Shaping an antibody against a deazaflavin-dependent oxidoreductase

A tryptophan near the start of the chain is the landmark of this site, alongside a histidine-bearing loop and an aromatic helix. The target is a deazaflavin-dependent oxidoreductase of the nitroreductase family, from the Terrabacteria group.

Target sequence: MSDWNDKVIAEFRANGGQVGGHFAGEPLLLLHTVGAKSGQPRVHPMMYQKVDGGYAVFASKAGAPTNPDWYHNLIANPQTRAEIGTDTVELVARVATGDERERIWSAQKAAYPFFAEYERKTTRQIPVVVLEPAP

Starting antibody Fv: VH: EVHLVESGGGLVQPGRSLRLSCAASGFTIKLFDMHWVRQAPGKGLEWVSDIQRRTGKAGYADSVKGRFTVSRDNAKNSLYLQMNSLRGEDTAIYYCAKDYYYPSDDGLYTNWVWGQGTTVTVSS VL: DIQMTQSPILLSASVGDRVTITCRASQSVDLLLNWYQQRTNGSPRLLIYAASNLESGVPSRFSGSGSGTDFTLTINSLQPDDEADYYCQQQFQYSGYTFGAGTRLEIK

Predicted structure:
């Protein structure tokens, strides 16, 4: 896959969840998924929004016309985990809908206006996935 | 509508100073990384400087380090480039640019929005 | 700073031709290499990001390839509107986003 992702993952783990440069002070997590077809573990760095009861992540794929593979993998296997800071947290994924989705999405676009650019580039509704702590 | 308007260019003698401004509208400047890029007559693009949105940390190309200073004024929604000890090779059109980015499975996506430029001529 | 060496400096070709432009980095930039088009009196336009990904709205006759130090922009079946300057840019170094010197593409 991308050497860039491997670099980000290594830096994240070496620096307590912090990645420098453009991402200095940004909320990043490492999402763990299982490939829906391959069964292989995968790790995805991404931005998150802290929400009531969990974390929201965005299947924006920079505005590409299709959803990212991690979204499909996560929907197929919603029991997951994420590295946040130095912690690994057990989580269960669900897709936000209705008013909840709109509140989270609007907040993300207000804080990071480039998510609005991604939205304008595609006709698909970008999924907002809420990651809640596992019981 | 996102707009960036550069100003402050002009004719200046070597060794003198000039301050460029970039007025931003349609977005809040502190929410984006901002860049200065220059283009000498008949030449290519040269990245000059940036300022990181969260930290306010500045970076500079080796060719201008120690002579140029980037800054921003969030209340005026403006970016500045202070250019000291100007040389003939600093003659260029200077652009400011708004940058956004996102880590993705395909690597880092960035797509800059550019201003129209302001011309600096350094001549004796 | 990472130096980007671009070739050719000047390229003259006809409508319908296939052309390639190359970009070499002085050290590995992984996949973090963009290609831009700049038409006369225009601002730069992103064509390709992360070495091979086509930006939305860019015609499919444009493609990018490469990784590490060696990268190629290919234009299949040139059109008159492709007359422009083309630049590579690395984004591997934080706060040091160097460009190639450019390639001028002239259509005969």
């Amino acid at each position: 896959m991308s050497d860039w992702n491997d670099k980000v993952i290594a830096e994240f783990r070496a620096n307590g969840g912090q990645v420098g440069g453009h991402f200095a002070g940004e909320p990043l997590l490492l999402l763990h998924t299982v490939g829906a077809k391959s069964g292989q573990p995968r790790v995805h760095p991404m931005m998150y929004q802290k929400v009531d009861g969990g974390y929201a992540v965005f299947a924006s794929k920079a505005g590409a016309p299709t959803n990212p593979d991690w979204y499909h993998n996560l929907i197929a296997n919603p029991q997951t985990r994420a590295e946040i800071g130095t912690d690994t947290v057990e989580l269960v994924a669900r897709v936000a809908t209705g008013d909840e989705r709109e509140r989270i999405w609007s907040a993300q676009k207000a804080a990071y206006p480039f998510f609005a650019e991604y939205e304008r580039k595609t006709t698909r509704q970008i999924p907002v996935v809420v990651l809640e702590p596992a019981p | 509508e996102v707009h960036l308007v550069e100003s402050g260019g002009g004719l200046v003698q070597p060794g003198r100073s000039l301050r460029l401004s970039c007025a931003a509208s349609g977005f809040t400047i502190k929410l984006f990384d901002m860049h200065w890029v220059r283009q000498a007559p008949g030449k290519g693009l040269e990245w000059v400087s940036d300022i990181q949105r969260r930290t306010g940390k500045a970076g500079y190309a080796d060719s201008v380090k120690g002579r140029f200073t980037v800054s921003r004024d969030n209340a005026k929604n403006s970016l500045y480039l202070q250019m000291n000890s100007l040389r003939g090779e600093d003659t260029a059109i200077y652009y400011c640019a708004k940058d956004y980015y996102y880590p993705s499975d395909d690597g880092l996506y960035t797509n800059w929005v550019w201003g129209q430029g302001t011309t600096v001529t350094v001549s004796s | 700073d990472i130096q980007m060496t671009q070739s050719p400096i000047l390229l003259s070709a006809s409508v319908g031709d296939r052309v390639t432009i190359t970009c070499r980095a002085s050290q590995s930039v992984d996949l973090l290499l963009n290609w831009y088009q700049q038409r006369t009196n225009g601002s730069p336009r992103l064509l390709i990001y992360a070495a091979s990904n086509l930006e939305s709205g860019v015609p499919s006759r444009f493609s990018g390839s490469g990784s590490g130090t060696d990268f190629t922009l290919t234009i299949n079946s040139l059109q008159p509107d492709d007359e422009a300057d083309y630049y590579c840019q690395q984004q591997f170094q934080y706060s040091g986003y160097t460009f190639g010197a450019g390639t001028r593409l002239e259509i005969k």

HC and LC mark the binder's heavy- and light-chain residues, and unmarked residues are the target's. Numbering runs sequentially along each chain. Every binding verdict, like every structure, comes from computation rather than measurement. Each step modifies the working design, the best so far, and its replacements stay only if predicted binding improves.

Step 1. Problem: Rank HC Gln52→Asp plus HC Asp105→Asn against the working design: which binds more strongly? Solution: The working design, by prediction. HC Gln52 in CDR-H2 rests against Gly21, while HC Asp105 in CDR-H3 only grazes the target. The variant cannot be placed reliably, so the cause is unclear.

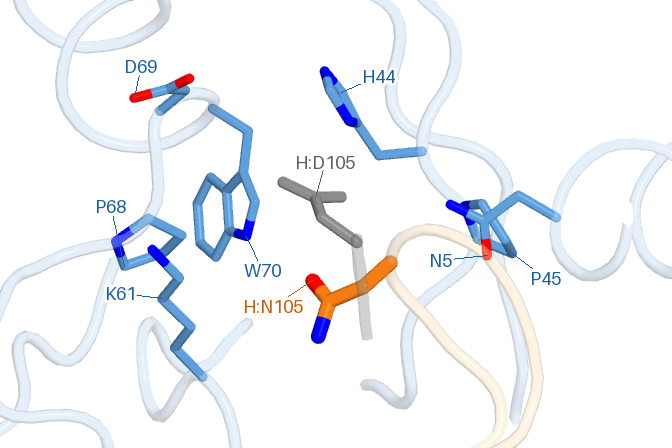
HC Asp105→Asn overlaid on the earlier pose, with the old side chain gray, the new one orange, and target residues including Pro68, Asp69 and Trp70 blue. Dashes in these pictures mark polar contacts in a single prediction; a bond that most other predictions lack is treated as absent in the text.

Step 2. Problem: Can HC Gln52→Ser, HC Tyr102→Thr and HC Gly107→Met together out-bind the working design? Solution: No, they are predicted to fall short. HC Tyr102 in CDR-H3 lies against Phe114, Phe115 and Tyr118 and hydrogen-bonds to the Phe58 backbone. Threonine probably cannot cover that patch, though no dependable structure emerges to check.

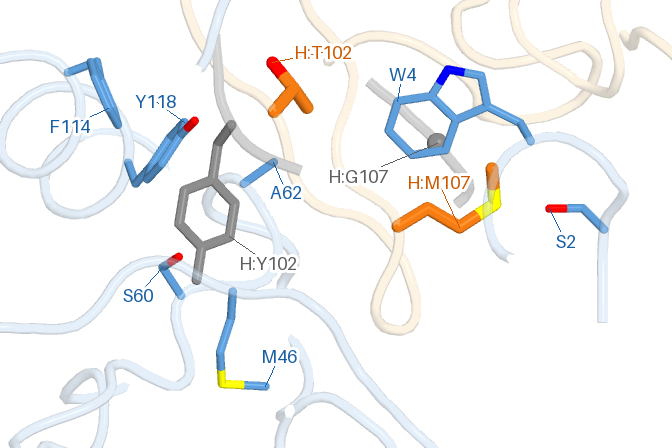
HC Tyr102→Thr and HC Gly107→Met with Trp4, Phe114 and Tyr118.

Step 3. Problem: Compare HC Tyr102→Lys plus HC Ser104→Glu with the working design: which binds more tightly? Solution: The working design is expected to. HC Ser104 merely brushes Trp4 and Asn5, so trading the nearby ring for a charge is the likelier cost. The variant's placement remains uncertain.

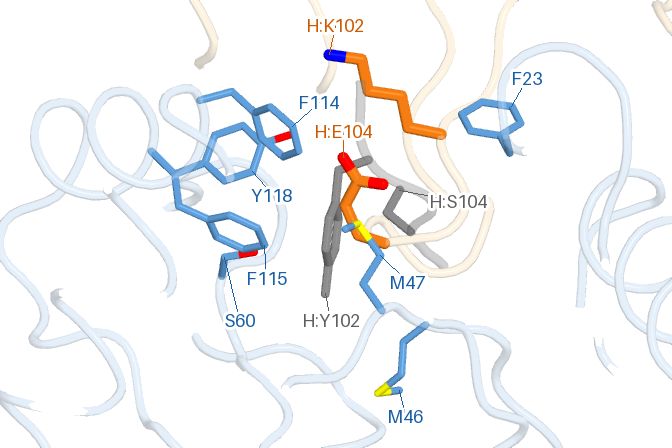
HC Tyr102→Lys and HC Ser104→Glu with Phe114, Phe115 and Tyr118.

Step 4. Problem: What does HC Arg54→Lys do to target engagement? Solution: Stronger engagement is predicted, and the lysine stays. This CDR-H2 residue still touches Gly25 and Glu26 and hydrogen-bonds to Tyr112, but loses its Glu26 salt bridge and Gly25 backbone bond. HC Thr55 gains Ala24, while HC Leu108 leaves Trp4 and Phe23. These contacts do not readily explain the gain.

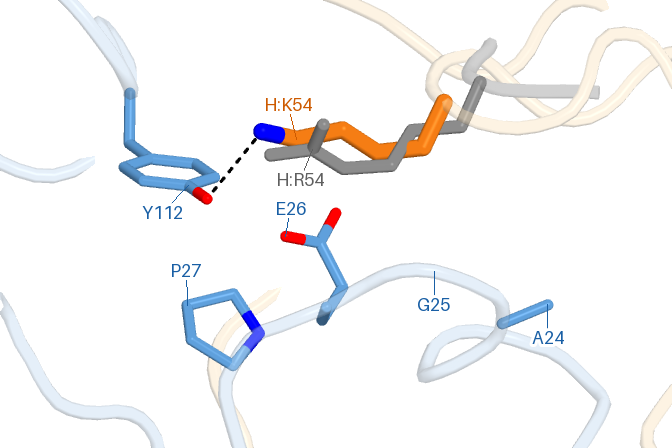
HC Arg54→Lys with Gly25, Glu26 and Tyr112.

Step 5. Problem: Rank HC Tyr102→Ser against the working design: which binds more strongly? Solution: The working design, as modelled. Serine still reaches Phe114 and Tyr118 but loses Phe115. This lone replacement suggests that the aromatic patch needs more surface than a small polar side chain offers.

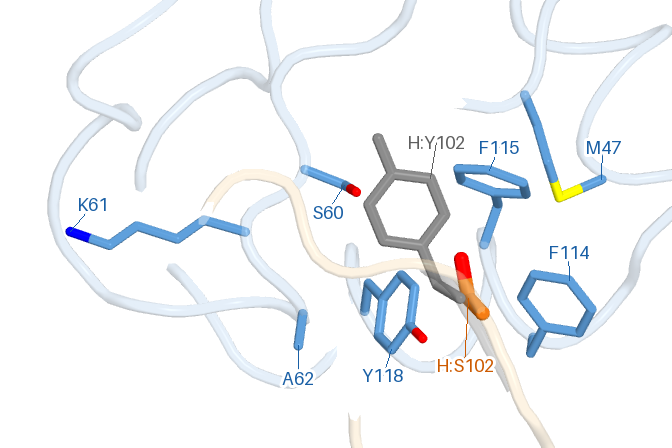
HC Tyr102→Ser with Phe114, Phe115 and Tyr118.

Step 6. Problem: Can the HC Tyr100→Met variant out-bind the working design? Solution: No, the prediction is a tie. This CDR-H3 position keeps Glu117 and gives up Phe114, suggesting that its ring is dispensable.

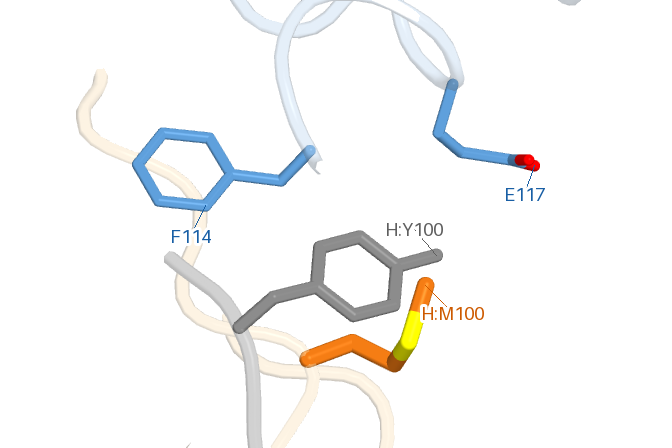
HC Tyr100→Met with Phe114 and Glu117.

Step 7. Problem: Which binds more tightly, the working design or a variant with HC Tyr100→Asp, HC Pro103→Leu and HC Ser104→Asp? Solution: The variant is predicted to, and all three carry forward. HC Leu103 adds Trp4 and Pro45 to proline's contacts with Phe23 and Met47. It also bonds backbone to backbone with Met47, perhaps using the amide hydrogen that proline lacks. HC Asp100 retains only Phe114, and HC Asp104 hardly makes contact. Leucine is a plausible contributor, but its effect is not isolated.

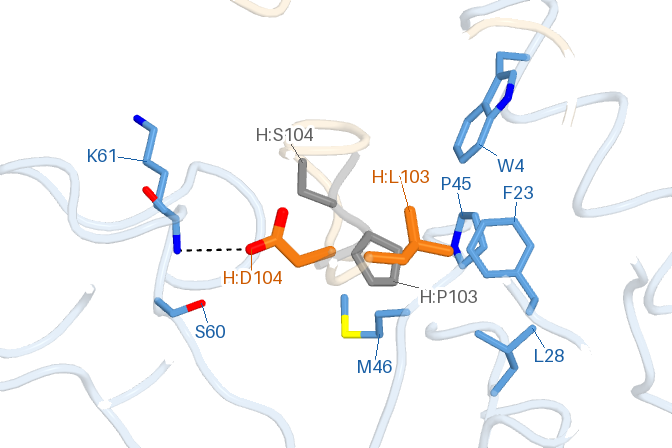
HC Pro103→Leu and HC Ser104→Asp with Trp4, Phe23 and Pro45.

Step 8. Problem: How do HC Leu31→Lys, HC Gln52→His, LC Leu31→Arg and LC Phe92→Tyr affect engagement? Solution: Computed engagement strengthens, and all four stay. HC His52 keeps glutamine's bond to the Gly21 backbone, adds one to the His22 backbone and meets Ala24. In CDR-L3, LC Tyr92 retains Trp4 and hydrogen-bonds to Lys7, presumably through its new hydroxyl. HC Lys31 still touches Pro113, and LC Arg31 has no stable partner. The added bonds may help, but the credit belongs to the set.

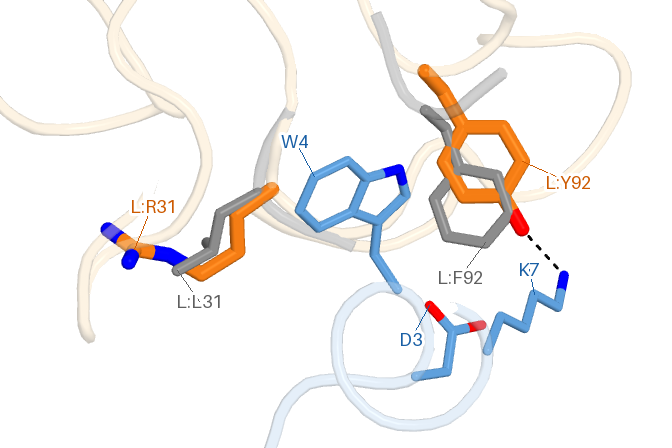
LC Phe92→Tyr and LC Leu31→Arg with Asp3, Trp4 and Lys7.

Step 9. Problem: How do HC Asp104→Ala, LC Asp30→Gln, LC Tyr94→Gly and LC Tyr97→Asp together rank against the working design? Solution: Far below it in predicted binding. Beforehand, HC Asp104 touches Lys61, LC Asp30 hydrogen-bonds to Ser2 and the Asp3 and Trp4 backbone, and both tyrosines engage His22. Disturbing so many anchors may be why the variant finds no convincing position.

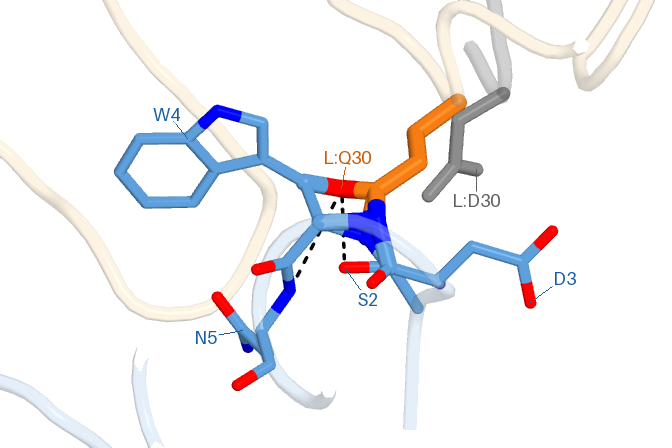
LC Asp30→Gln with Ser2, Asp3 and Trp4.

Step 10. Problem: Can HC Tyr101→Trp, HC Tyr102→Phe, HC Leu103→Tyr and HC Tyr109→Asn together out-bind the working design? Solution: No, they tie in the prediction. HC Trp101 trades Phe23 and a His22 backbone bond for Met47 and Phe114. HC Phe102 adds Ala62 and Phe114, and HC Tyr103 gains hydrogen bonds, but HC Asn109 loses Ala62, Tyr118 and Lys121. Gains and losses across CDR-H3 may cancel.

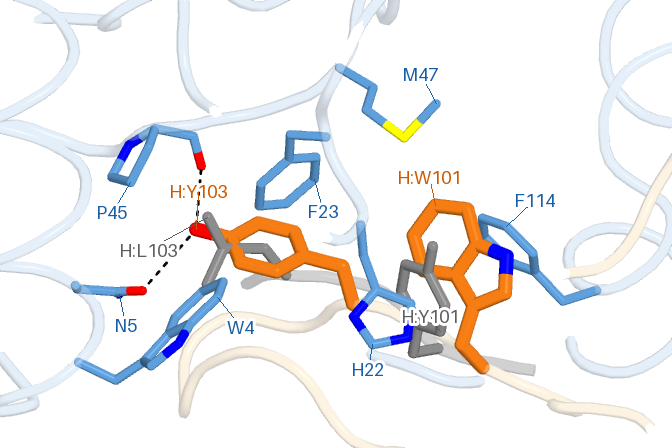
HC Leu103→Tyr and HC Tyr101→Trp with Trp4, His22 and Pro45.

Step 11. Problem: Compare HC Tyr101→Asp plus HC Tyr109→Ile with the working design: which binds more tightly? Solution: The working design, by a wide computed margin. HC Asp101 loses Phe23 and the His22 backbone bond, while HC Ile109 keeps Ala62 but loses Tyr118 and Lys121. A short carboxylate probably suits the aromatic loop poorly, though either replacement could be responsible.

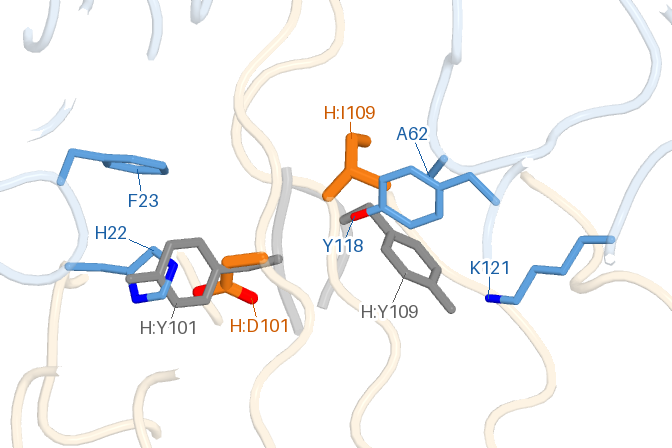
HC Tyr101→Asp and HC Tyr109→Ile with His22, Phe23 and Tyr118.

Step 12. Problem: What do LC Asn53→Ser and LC Ser95→Gln do to engagement? Solution: Predicted engagement improves, and both are kept. Neither position, in CDR-L2 and CDR-L3 respectively, contacts the target consistently before or after. The effect may be indirect: HC Tyr102 gains Met47, HC Asp105 gains Pro68 and HC Leu108 gains Phe23.

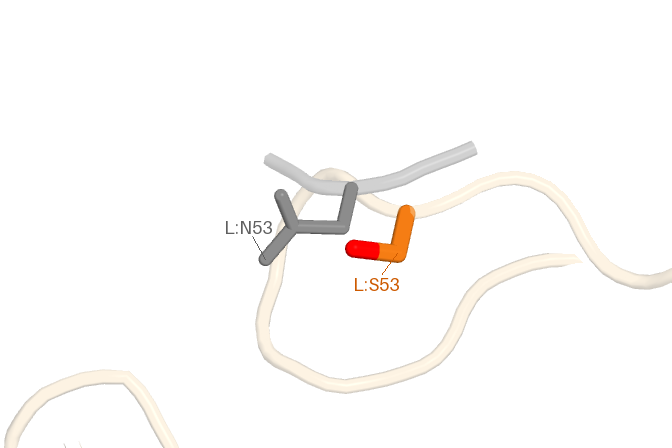
LC Asn53→Ser, with no target residue near enough to draw.

Step 13. Problem: Rank HC Thr110→Ser against the working design: which binds more strongly? Solution: Neither; the predictions look equivalent. This CDR-H3 position has no lasting target contact either way, so threonine's methyl probably matters little.

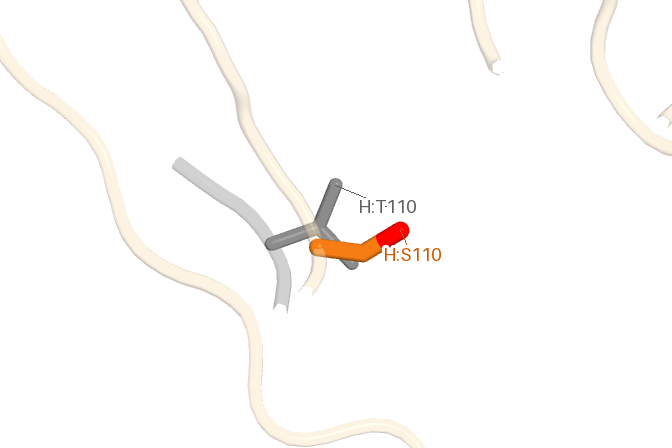
HC Thr110→Ser, with no target residue within drawing range.

Step 14. Problem: Can HC Phe32→Leu, HC Asp99→Glu, HC Tyr101→Asn and HC Tyr102→Phe together out-bind the working design? Solution: No, modelled binding falls short. HC Phe102 preserves tyrosine's contacts, and HC Glu99 only skims His22. HC Leu32 in CDR-H1 loses its packing against Pro113 and Phe114, as HC Asn101 does against His22 and Phe23. Those missing rings are plausible causes.

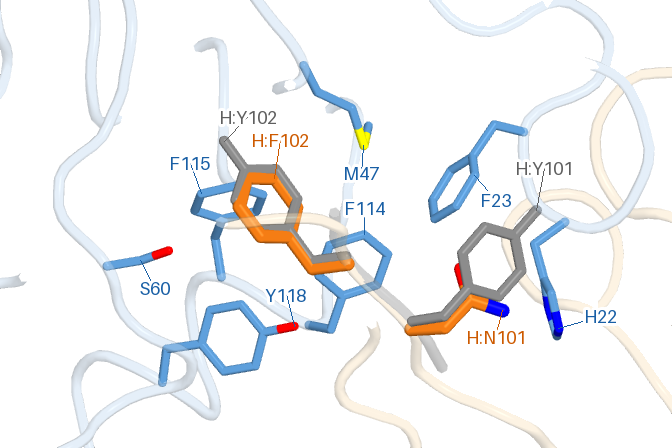
HC Tyr102→Phe and HC Tyr101→Asn with His22, Phe23 and Phe114.

Step 15. Problem: Which binds more tightly, the working design or a variant with HC Tyr101→Phe, HC Tyr102→Trp, HC Leu103→Ile and HC Leu108→Lys? Solution: The working design is predicted to, by far. The new residues actually touch more of the target, so contacts alone do not explain this. Possible costs include HC Lys108 bringing charge beside Trp4 and Phe23, HC Phe101 losing the His22 backbone bond, and HC Lys98 losing its Glu117 salt bridge.

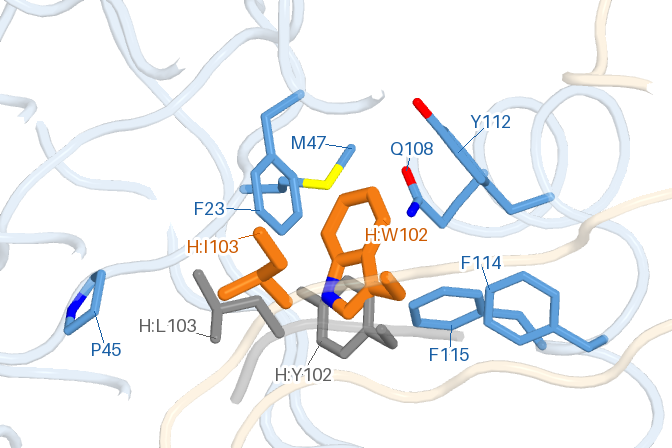
HC Tyr102→Trp and HC Leu103→Ile with Met47, Tyr112 and Phe115.

Step 16. Problem: How does HC Arg53→His affect engagement? Solution: Weaker engagement is expected. This CDR-H2 arginine forms a salt bridge with Glu26 and leans on Phe114. Histidine manages only a hydrogen bond to Glu26, probably because it is shorter and mostly neutral.

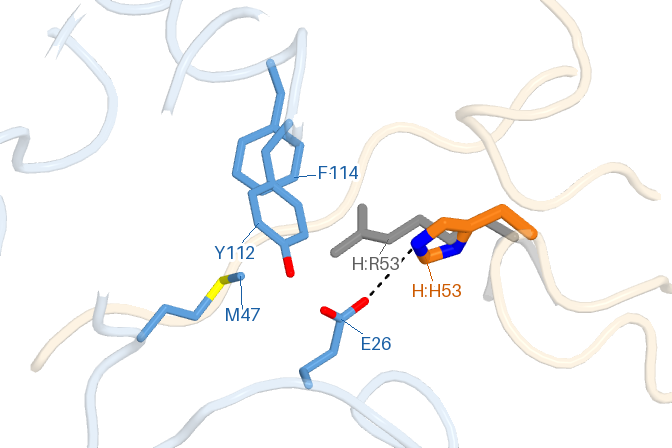
HC Arg53→His with Glu26 and Phe114.

Step 17. Problem: How do HC Arg53→His, HC Tyr101→Asp and LC Leu32→Ile together rank against the working design? Solution: Far lower in computed binding. The original residues hold Glu26, His22 and Trp4, respectively. Weakening all three could explain the drop, but the variant yields no trustworthy arrangement to inspect.

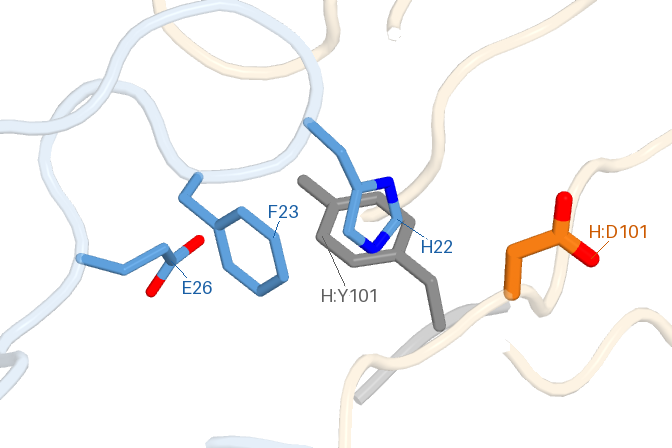
HC Tyr101→Asp with His22, Phe23 and Glu26.

The best design combines steps 4, 7, 8 and 12. It is predicted to bind far better than the start, with moderate confidence in the modelled interface.

Final sequence: VH: EVHLVESGGGLVQPGRSLRLSCAASGFTIKKFDMHWVRQAPGKGLEWVSDIHRKTGKAGYADSVKGRFTVSRDNAKNSLYLQMNSLRGEDTAIYYCAKDDYYLDDDGLYTNWVWGQGTTVTVSS VL: DIQMTQSPILLSASVGDRVTITCRASQSVDRLLNWYQQRTNGSPRLLIYAASSLESGVPSRFSGSGSGTDFTLTINSLQPDDEADYYCQQQYQYQGYTFGAGTRLEIK

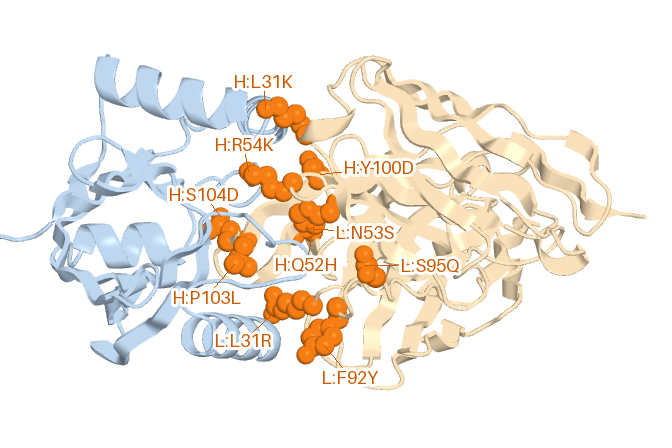
The final complex, with the target pale blue, the binder pale orange and side chains that differ from the start as orange spheres.

What does this target want? The predictions favor a hydrophobic CDR-H3: HC Tyr101 against His22 and Phe23, HC Tyr102 against Phe114, Phe115 and Tyr118, and HC Leu103 and HC Leu108 against Trp4 and Phe23. Around that core, they favor positive HC Arg53 and HC Lys54 beside Glu26. Hydrogen-bonding partners complete the rim, with HC His52 and LC Tyr97 at His22, LC Asp30 at Ser2 and LC Tyr92 at Lys7.

The clearest things to avoid, each predicted from a lone replacement, are a small polar residue at HC position 102 and histidine in place of HC Arg53. Combined replacements also argue, less directly, against small polar residues at HC position 101, charge at HC position 108 and removing the CDR-L3 tyrosines that meet His22.